The target was the pyocin activator protein PrtN from Gammaproteobacteria, or possibly one domain of it: MGAAKKIDDPVDISFLLMLKYKKPVVALEDLLPDYLPHLTLDQANKRANKCSLPFPAFKSDGVKSPFYVNLSDVVLWLQSEQEKAKKDWVAMHG

The starting design was an antibody Fv, with residues numbered sequentially along each chain: VH: QVQLKESGPGLVQPSQTLSLTCTVSGFSLKYYDVNWVRQATGRGLEWMGGVSKLGNKHYNSALKSRLTITRDTSKSQVFLKMHSLQSEDTATYYCARDDSSFGPGSYIMDAWGQGTTVTVSS VL: DIQMTQSPASLSASLGETVTIECRASEDIGDFLAWYQQKPGKSPQLLIYNAANLATGVPSRFSGSGSGTQYSLKINSLQSEDVASYFCQHDFVKPLTFGGGTKLELK

This is the structural model for those sequences.
Amino acid sequence: MGAAKKIDDPVDISFLLMLKYKKPVVALEDLLPDYLPHLTLDQANKRANKCSLPFPAFKSDGVKSPFYVNLSDVVLWLQSEQEKAKKDWVAMHG
Amino acid sequence: QVQLKESGPGLVQPSQTLSLTCTVSGFSLKYYDVNWVRQATGRGLEWMGGVSKLGNKHYNSALKSRLTITRDTSKSQVFLKMHSLQSEDTATYYCARDDSSFGPGSYIMDAWGQGTTVTVSS
Amino acid sequence: DIQMTQSPASLSASLGETVTIECRASEDIGDFLAWYQQKPGKSPQLLIYNAANLATGVPSRFSGSGSGTQYSLKINSLQSEDVASYFCQHDFVKPLTFGGGTKLELK
Repeated sequence: MGAAKKIDDPVDISFLLMLKYKKPVVALEDLLPDYLPHLTLDQANKRANKCSLPFPAFKSDGVKSPFYVNLSDVVLWLQSEQEKAKKDWVAMHG
Repeated sequence: QVQLKESGPGLVQPSQTLSLTCTVSGFSLKYYDVNWVRQATGRGLEWMGGVSKLGNKHYNSALKSRLTITRDTSKSQVFLKMHSLQSEDTATYYCARDDSSFGPGSYIMDAWGQGTTVTVSS
Repeated sequence: DIQMTQSPASLSASLGETVTIECRASEDIGDFLAWYQQKPGKSPQLLIYNAANLATGVPSRFSGSGSGTQYSLKINSLQSEDVASYFCQHDFVKPLTFGGGTKLELK
């Protein structure tokens, strides 16, 4: 009888991020403390400007607009990091 | 056991198209970026471009108009195609793995192929 | 684009000497700097990342230092296997650019 394990399934990453940020598009500045804490805003903006962040960023209102990020792209990036970490963990402990 | 190996023609004529293949083993293209870097005799290293683990392509602006990078994750291969070759494109061409384990947003190339030398004859 | 200026271009030193290679960036790169070693006839290999961290398997006689726009690679007690070309590279923004290289030879 192989039941019960599904009761403890983790909540989906995209759902958790929507609970925190409450919108599908978020300012790059708001992501830094949680996901890029090693970057200053100036460094993050320079990376965004050169397409050098781990996820796409865009401006909606011309050159002086802040950078914005689709939350779905953050999810894709986090899932990729999670899968790599899981593979490294399995290789270390197998 | 991480390995990258470049393959392609050693000699190409001017104005023709270069096609190179990078075959990787010991890791999955789904988790690592791969970059192309070339080294001309008597010149330093030049980053040409790459493809991210998410499939996004990025190019050195100096080469962008004639450079295409693609990949096939199921075959563990990354491809470089460069049009309109000239003598200054004579170089050794490397593919290299870019590993984010050195920090979020890292672009550190921790594994390199052996390189393939391409000569553009006049 | 960020330009990386490396000096000296070539260097001769004796076994056991301490050598230093310099790398200057055209703008602040926030310690996003790597060093690579390329032995004759071989491909580059990662030596140092984040300005000062040794890559796995690199002997402790290698060290990196610096901040902002100025960085150095130091080799204490030079060994014969250290004969190589050395390159700095910033990884702050694309395009990734390299220093011109330093060719290290034994006297």

The site on PrtN was largely helical. One side displayed Gln43, Lys46, Arg47 and Lys50, flanked by loops bearing His38, Leu39, Cys51 and Ser52, and faced mainly the light chain and heavy CDR-H3. The other side included Glu81, Glu83, Lys84 and Lys87 and faced the heavy chain.

All structures and binding effects described here were predicted by a model, and none should be taken as an experimental result. Each step made one edit to the baseline, the best design up to that point.

The first step changed light Glu27 to Gln, and predicted affinity decreased sharply. The glutamate, in CDR-L1, had only grazed target Lys46, and the variant could not be placed with confidence. Glutamine is similar in size but neutral, so lost attraction to this basic patch may have contributed, although so faint a contact hardly explained so large an effect.

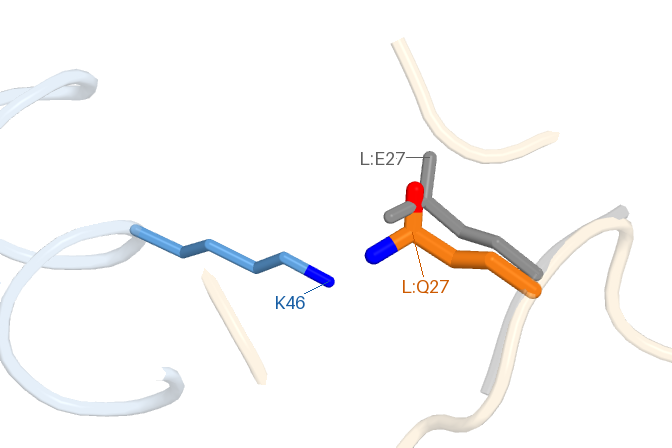
Light Glu27 to Gln, laid onto the earlier pose near target Lys46, with the old side chain gray, the new one orange and target residues blue. Dashes in these pictures mark polar contacts in a single prediction; only those that persist from model to model count as bonds in the text.

Changing heavy Tyr107 to Asp made the design less likely to bind, by the model. The CDR-H3 tyrosine had rested against target Ser52 and hydrogen-bonded to its backbone. Aspartate held no lasting contact, probably because it was too short to span the gap.

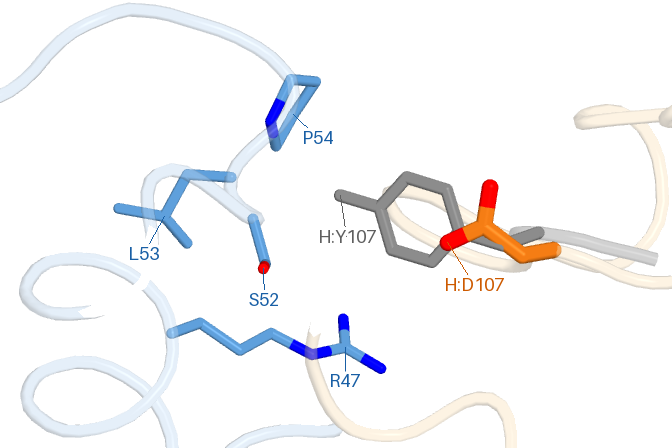
Heavy Tyr107 to Asp, with target Arg47, Ser52, Leu53 and Pro54.

With light Lys94 changed to Phe, predicted affinity increased. The CDR-L3 lysine had engaged target Ser52 only through a main-chain hydrogen bond. Phenylalanine kept that bond and laid its ring against target Cys51 and Ser52, apparently putting an idle side-chain position to use. The edit entered the baseline.

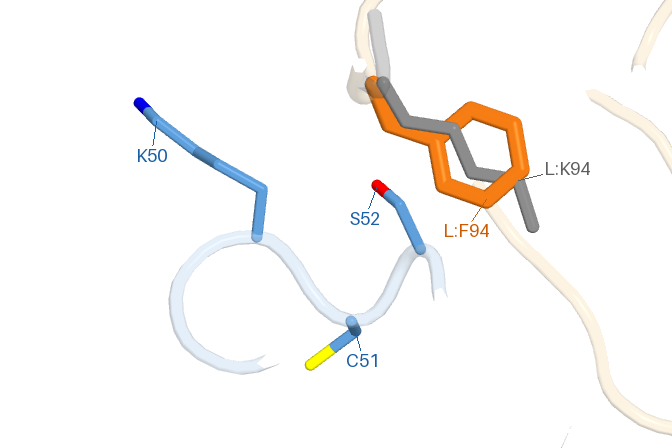
Light Lys94 to Phe, with target Lys50, Cys51 and Ser52.

Light Phe92 to Tyr ranked far worse. The CDR-L3 phenylalanine had nestled against target Gln43, Lys46 and Arg47, with its backbone hydrogen-bonded to Arg47. Long polar side chains like these have hydrocarbon stems on which a ring can lie. Tyrosine added only a hydroxyl, yet no reliable pose emerged, suggesting little tolerance for extra length or polarity there.

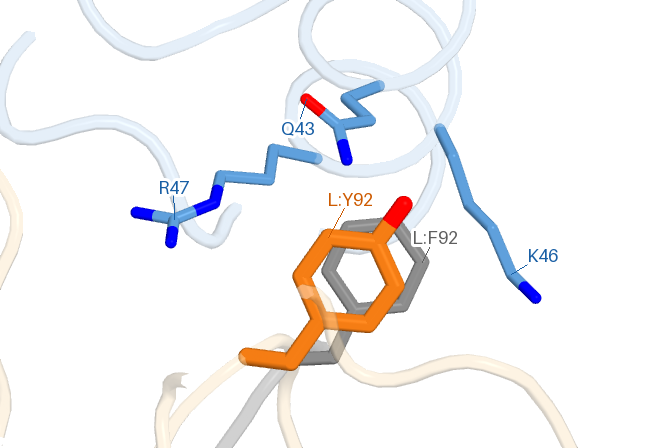
Light Phe92 to Tyr, with target Gln43, Lys46 and Arg47.

Heavy Asp99 to Asn left predicted affinity about the same. In CDR-H3, the aspartate's salt bridge to target Lys84 became a hydrogen bond, and heavy Ser101 also bonded to that lysine. Neutral partners seemed able to stand in for the charge, but the baseline kept Asp.

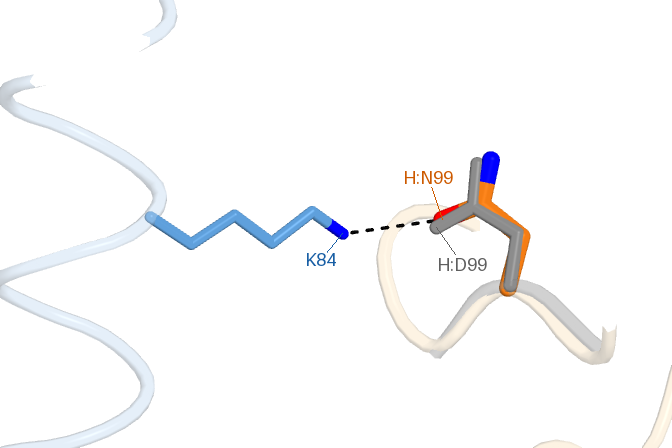
Heavy Asp99 to Asn, with target Lys84.

The next step, heavy Asn56 to Tyr, ranked better. The CDR-H2 asparagine had made no persistent contact, whereas tyrosine reached target Pro56, and aromatic rings stack well against proline. Heavy Leu54 also gained contact with target Leu76, and heavy His58 hydrogen-bonded to the backbone of target Cys51, so the whole loop may have settled more closely. Tyr56 joined light Phe94 in the baseline.

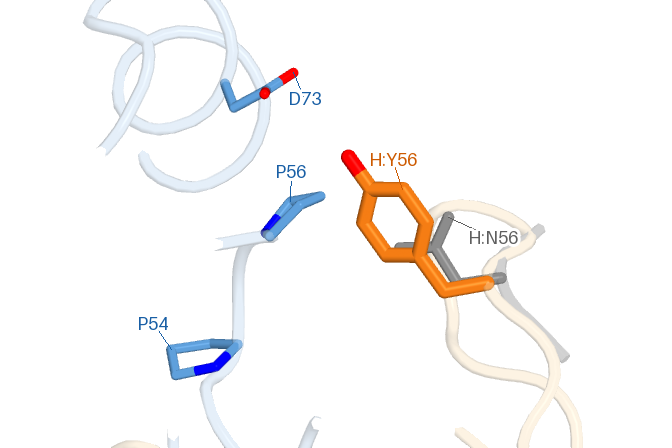
Heavy Asn56 to Tyr, with target Pro54, Pro56 and Asp73.

When light Phe94 was changed to Ala, predicted affinity decreased steeply. The main-chain bond to target Ser52 survived, but a methyl group could not replace the ring's packing against target Cys51 and Ser52. This pointed to the ring itself as the source of the earlier gain, rather than the mere removal of lysine.

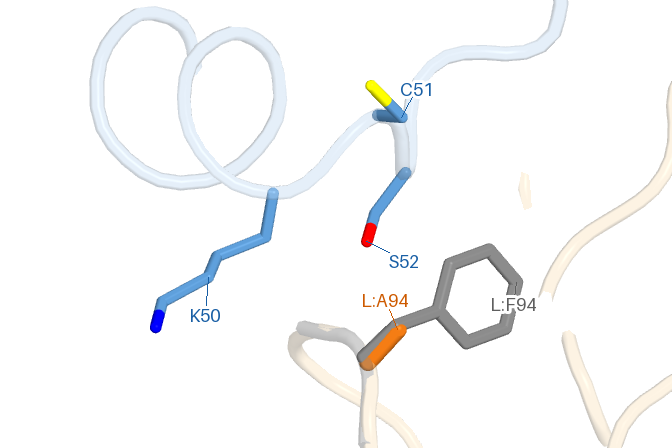
Light Phe94 to Ala, with target Lys50, Cys51 and Ser52.

Light Phe92 to Pro made binding much less likely, by the model. Proline retained the backbone bond to target Arg47 but gave up the packing against target Gln43, Lys46 and Arg47, and light Asp91 lost its own backbone bond to that arginine. New contacts, including a salt bridge from light Asp1 to target Lys50, did not compensate. Losing the aromatic ring and constraining the loop probably both mattered.

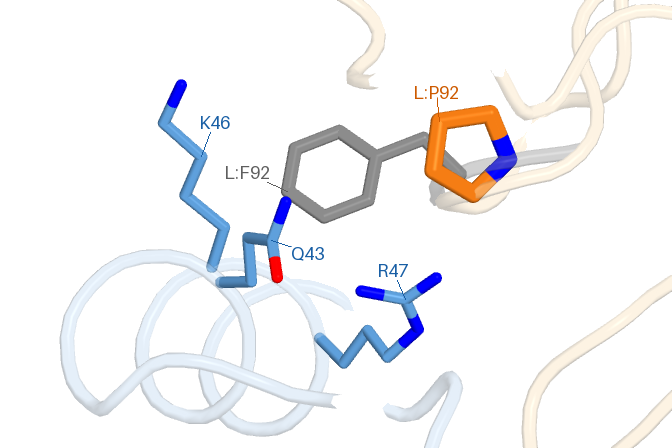
Light Phe92 to Pro, with target Gln43, Lys46 and Arg47.

Changing light Val93 to Arg ranked far worse. The compact CDR-L3 valine had sat against target Arg47 and Lys50, and with arginine the model found no dependable arrangement of the complex. A long, positive side chain beside those basic residues plausibly brought both crowding and repulsion.

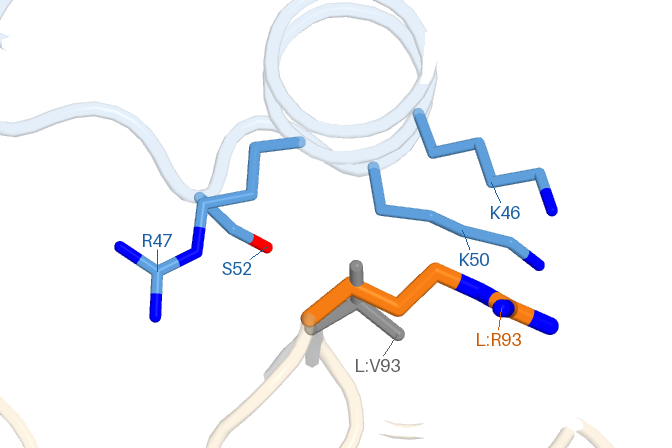
Light Val93 to Arg, laid onto the earlier pose, with target Lys46, Arg47, Lys50 and Ser52.

Predicted affinity decreased when heavy Tyr56 was changed to Ser. The small side chain lost touch with target Pro56, and the contacts of heavy Leu54 with target Leu76 and heavy His58 with target Cys51 also vanished. These had arrived with the tyrosine, which supported the idea that it helped seat CDR-H2.

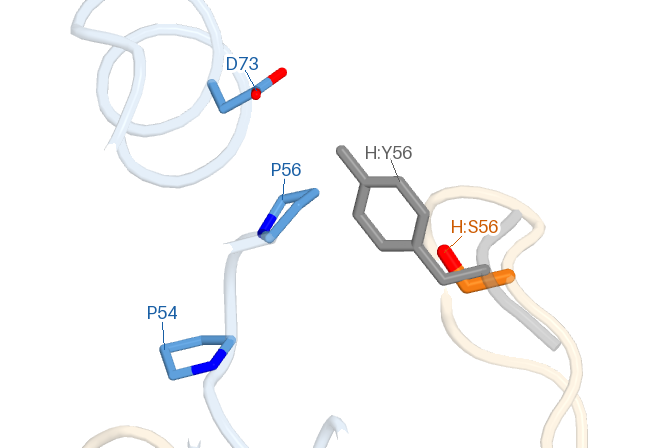
Heavy Tyr56 to Ser, with target Pro54, Pro56 and Asp73.

Light Phe94 to Glu caused a large decrease in predicted affinity. Like alanine, glutamate kept the main-chain bond to target Ser52 without the packing. The heavy chain also shifted: Gly105 let go of target Arg47 and Tyr107 of target Ser52, while heavy Pro104 and Tyr56 found new contacts. An acid was evidently no substitute for the ring, even close to target Lys50.

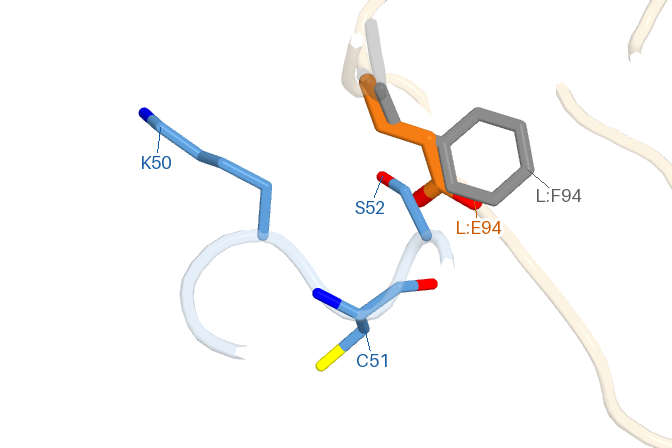
Light Phe94 to Glu, with target Lys50, Cys51 and Ser52.

After light Phe32 was changed to Leu, the design ranked much worse. The CDR-L1 ring had lain against target Leu39 and Arg47, whereas leucine only brushed the arginine. Hydrophobicity alone seemed insufficient, perhaps because a broad aromatic face was needed to reach the leucine while covering the arginine.

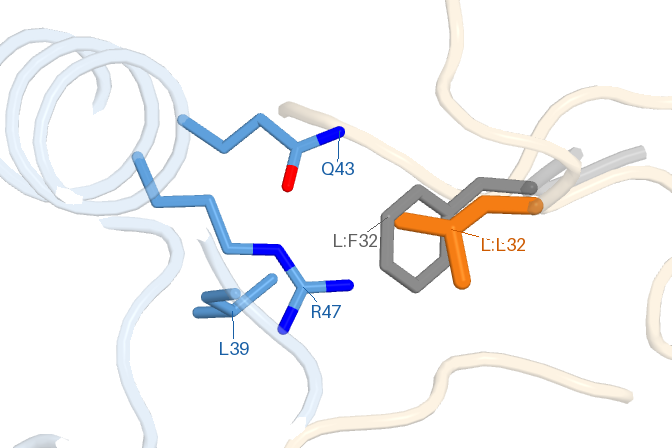
Light Phe32 to Leu, with target Leu39, Gln43 and Arg47.

Heavy Leu54 to Ile was less likely to bind, by the model. In CDR-H2, leucine had touched both Leu76 and Trp77 of the target, but isoleucine kept only Leu76. Its branch lies nearer the backbone, which may have spoiled the fit to this hydrophobic patch. A new hydrogen bond from heavy Tyr56 to target Asp73 did not offset the loss.

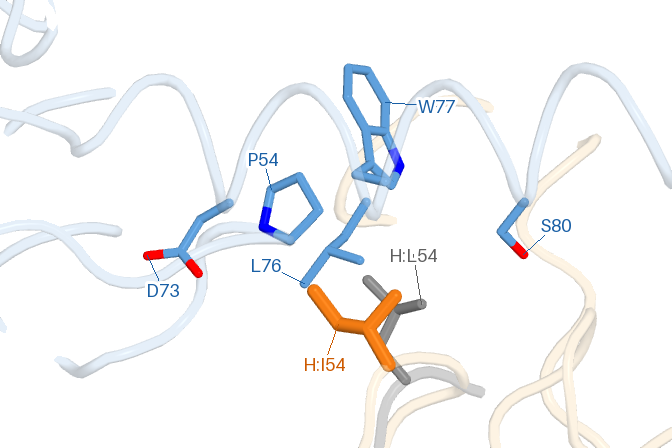
Heavy Leu54 to Ile, with target Asp73, Leu76, Trp77 and Ser80.

Heavy Tyr32 to Lys decreased predicted affinity. The CDR-H1 tyrosine had leaned on target Lys84. The new lysine did so too and formed a salt bridge with target Asp88, but it also placed a positive charge next to Lys84. Repulsion, together with loss of the ring, probably outweighed the new ion pair.

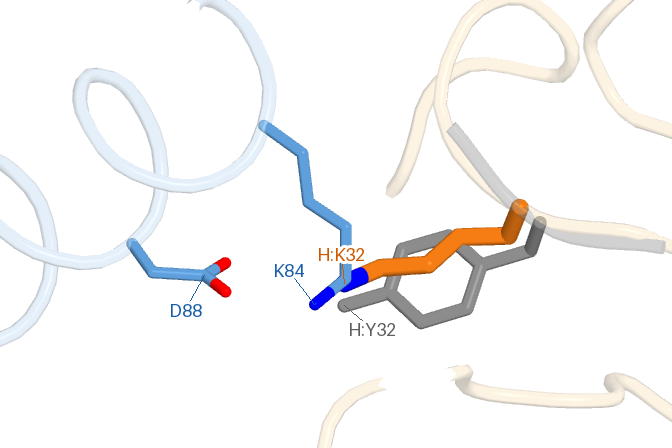
Heavy Tyr32 to Lys, with target Lys84 and Asp88.

Light Glu27 to Asp ranked about level with the baseline and was not retained. The shorter acid lost even the faint touch on target Lys46. Set beside the glutamine result, this suggested that negative charge at this position mattered more than direct contact.

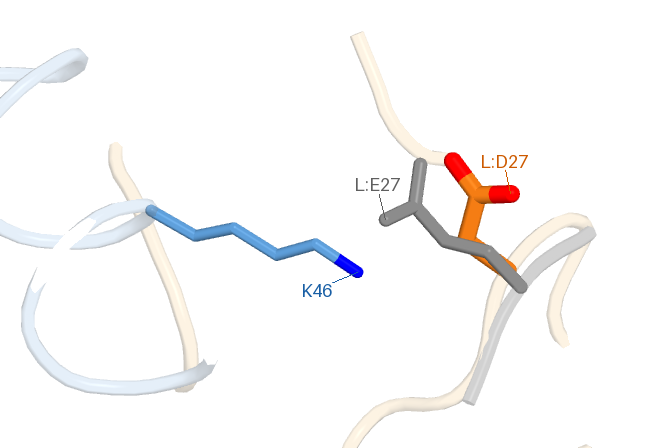
Light Glu27 to Asp, with target Lys46.

Changing light Asp91 to Lys left the design about as likely to bind, by the model. This CDR-L3 position bonded to target Arg47 through its backbone both before and after, which may explain why it tolerated a charge reversal. Heavy Tyr31 gained a hydrogen bond to target Glu83, while heavy Leu54, Ser100 and Tyr107 lost contacts. The baseline stayed unchanged.

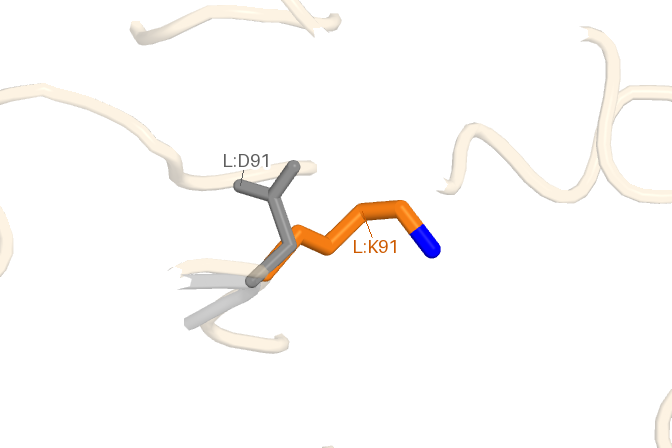
Light Asp91 to Lys, with no target residue near enough to be drawn.

Heavy Lys53 to Arg made no appreciable difference to predicted affinity. Both residues formed a salt bridge from CDR-H2 to target Glu81. Arginine also lay against that glutamate and hydrogen-bonded to target Ser80, but the shared positive charge may already have supplied most of the benefit. Lysine remained.

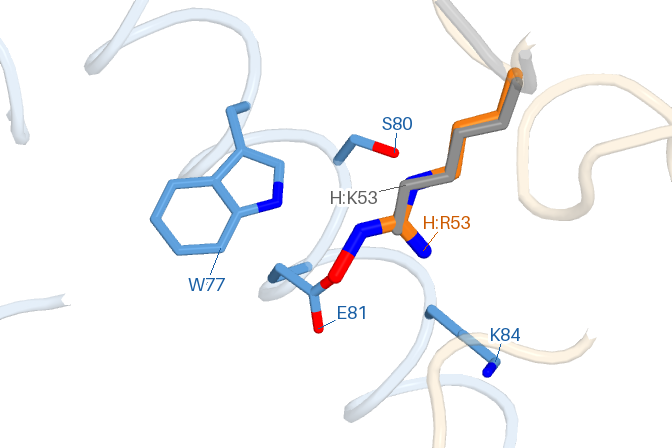
Heavy Lys53 to Arg, with target Trp77, Ser80, Glu81 and Lys84.

Heavy Tyr56 to Leu ranked worse. Leucine still touched target Pro56, so a simple loss of contact could not account for the result. Taken with asparagine and serine, it suggested that the flat aromatic ring suited the proline better than either a small polar group or a branched aliphatic one.

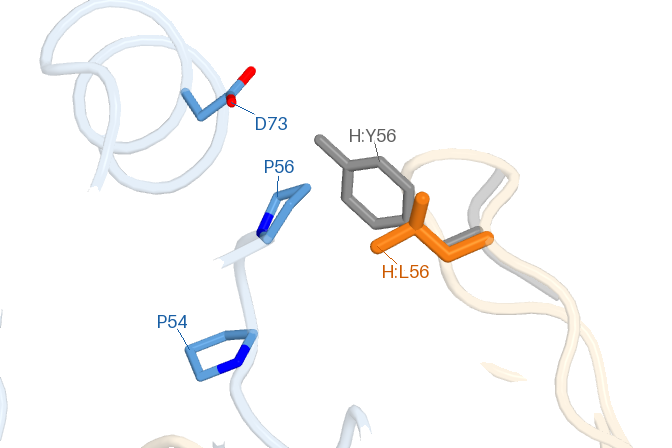
Heavy Tyr56 to Leu, with target Pro54, Pro56 and Asp73.

The best design overall carried two edits, light Lys94 to Phe and heavy Asn56 to Tyr. It ranked far better than the start, and its interface was predicted with moderate confidence.

Its sequence was: VH: QVQLKESGPGLVQPSQTLSLTCTVSGFSLKYYDVNWVRQATGRGLEWMGGVSKLGYKHYNSALKSRLTITRDTSKSQVFLKMHSLQSEDTATYYCARDDSSFGPGSYIMDAWGQGTTVTVSS VL: DIQMTQSPASLSASLGETVTIECRASEDIGDFLAWYQQKPGKSPQLLIYNAANLATGVPSRFSGSGSGTQYSLKINSLQSEDVASYFCQHDFVFPLTFGGGTKLELK

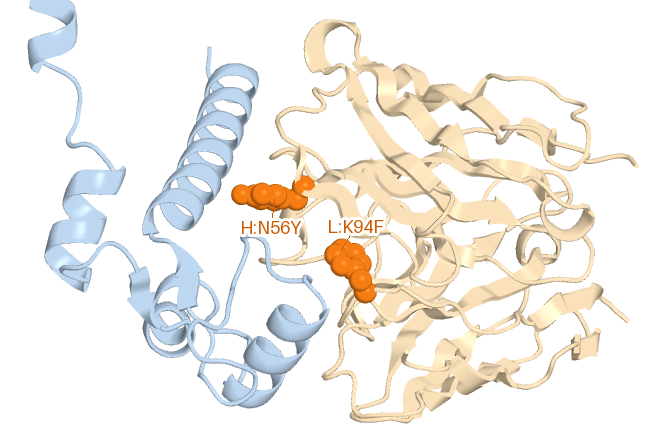
The final complex, with the target pale blue, the binder pale orange and the side chains that differ from the start as orange spheres.

For this target, the predictions favored aromatic rings on the surface around Arg47 and its neighboring loops. The light chain did best with Phe32 against target Leu39 and Arg47, Phe92 against target Gln43, Lys46 and Arg47, and Phe94 against target Cys51 and Ser52. A compact Val at light 93 and an acid at light 27 suited the basic patch. The heavy chain did best with Tyr56 on target Pro56, Tyr107 on target Ser52, Tyr32 on target Lys84, and Leu54 against target Leu76 and Trp77.

The model allowed more freedom at certain polar positions: Lys or Arg at heavy 53 opposite target Glu81, Asp or Asn at heavy 99 opposite target Lys84, and Asp or Lys at light 91, where the backbone made the contact. It disfavored replacing the interface rings with smaller or charged groups, and placing positive side chains directly against target Arg47, Lys50 or Lys84. Even conservative edits were costly in the predictions when they added a hydroxyl at light 92, moved a branch at heavy 54 or removed the charge at light 27.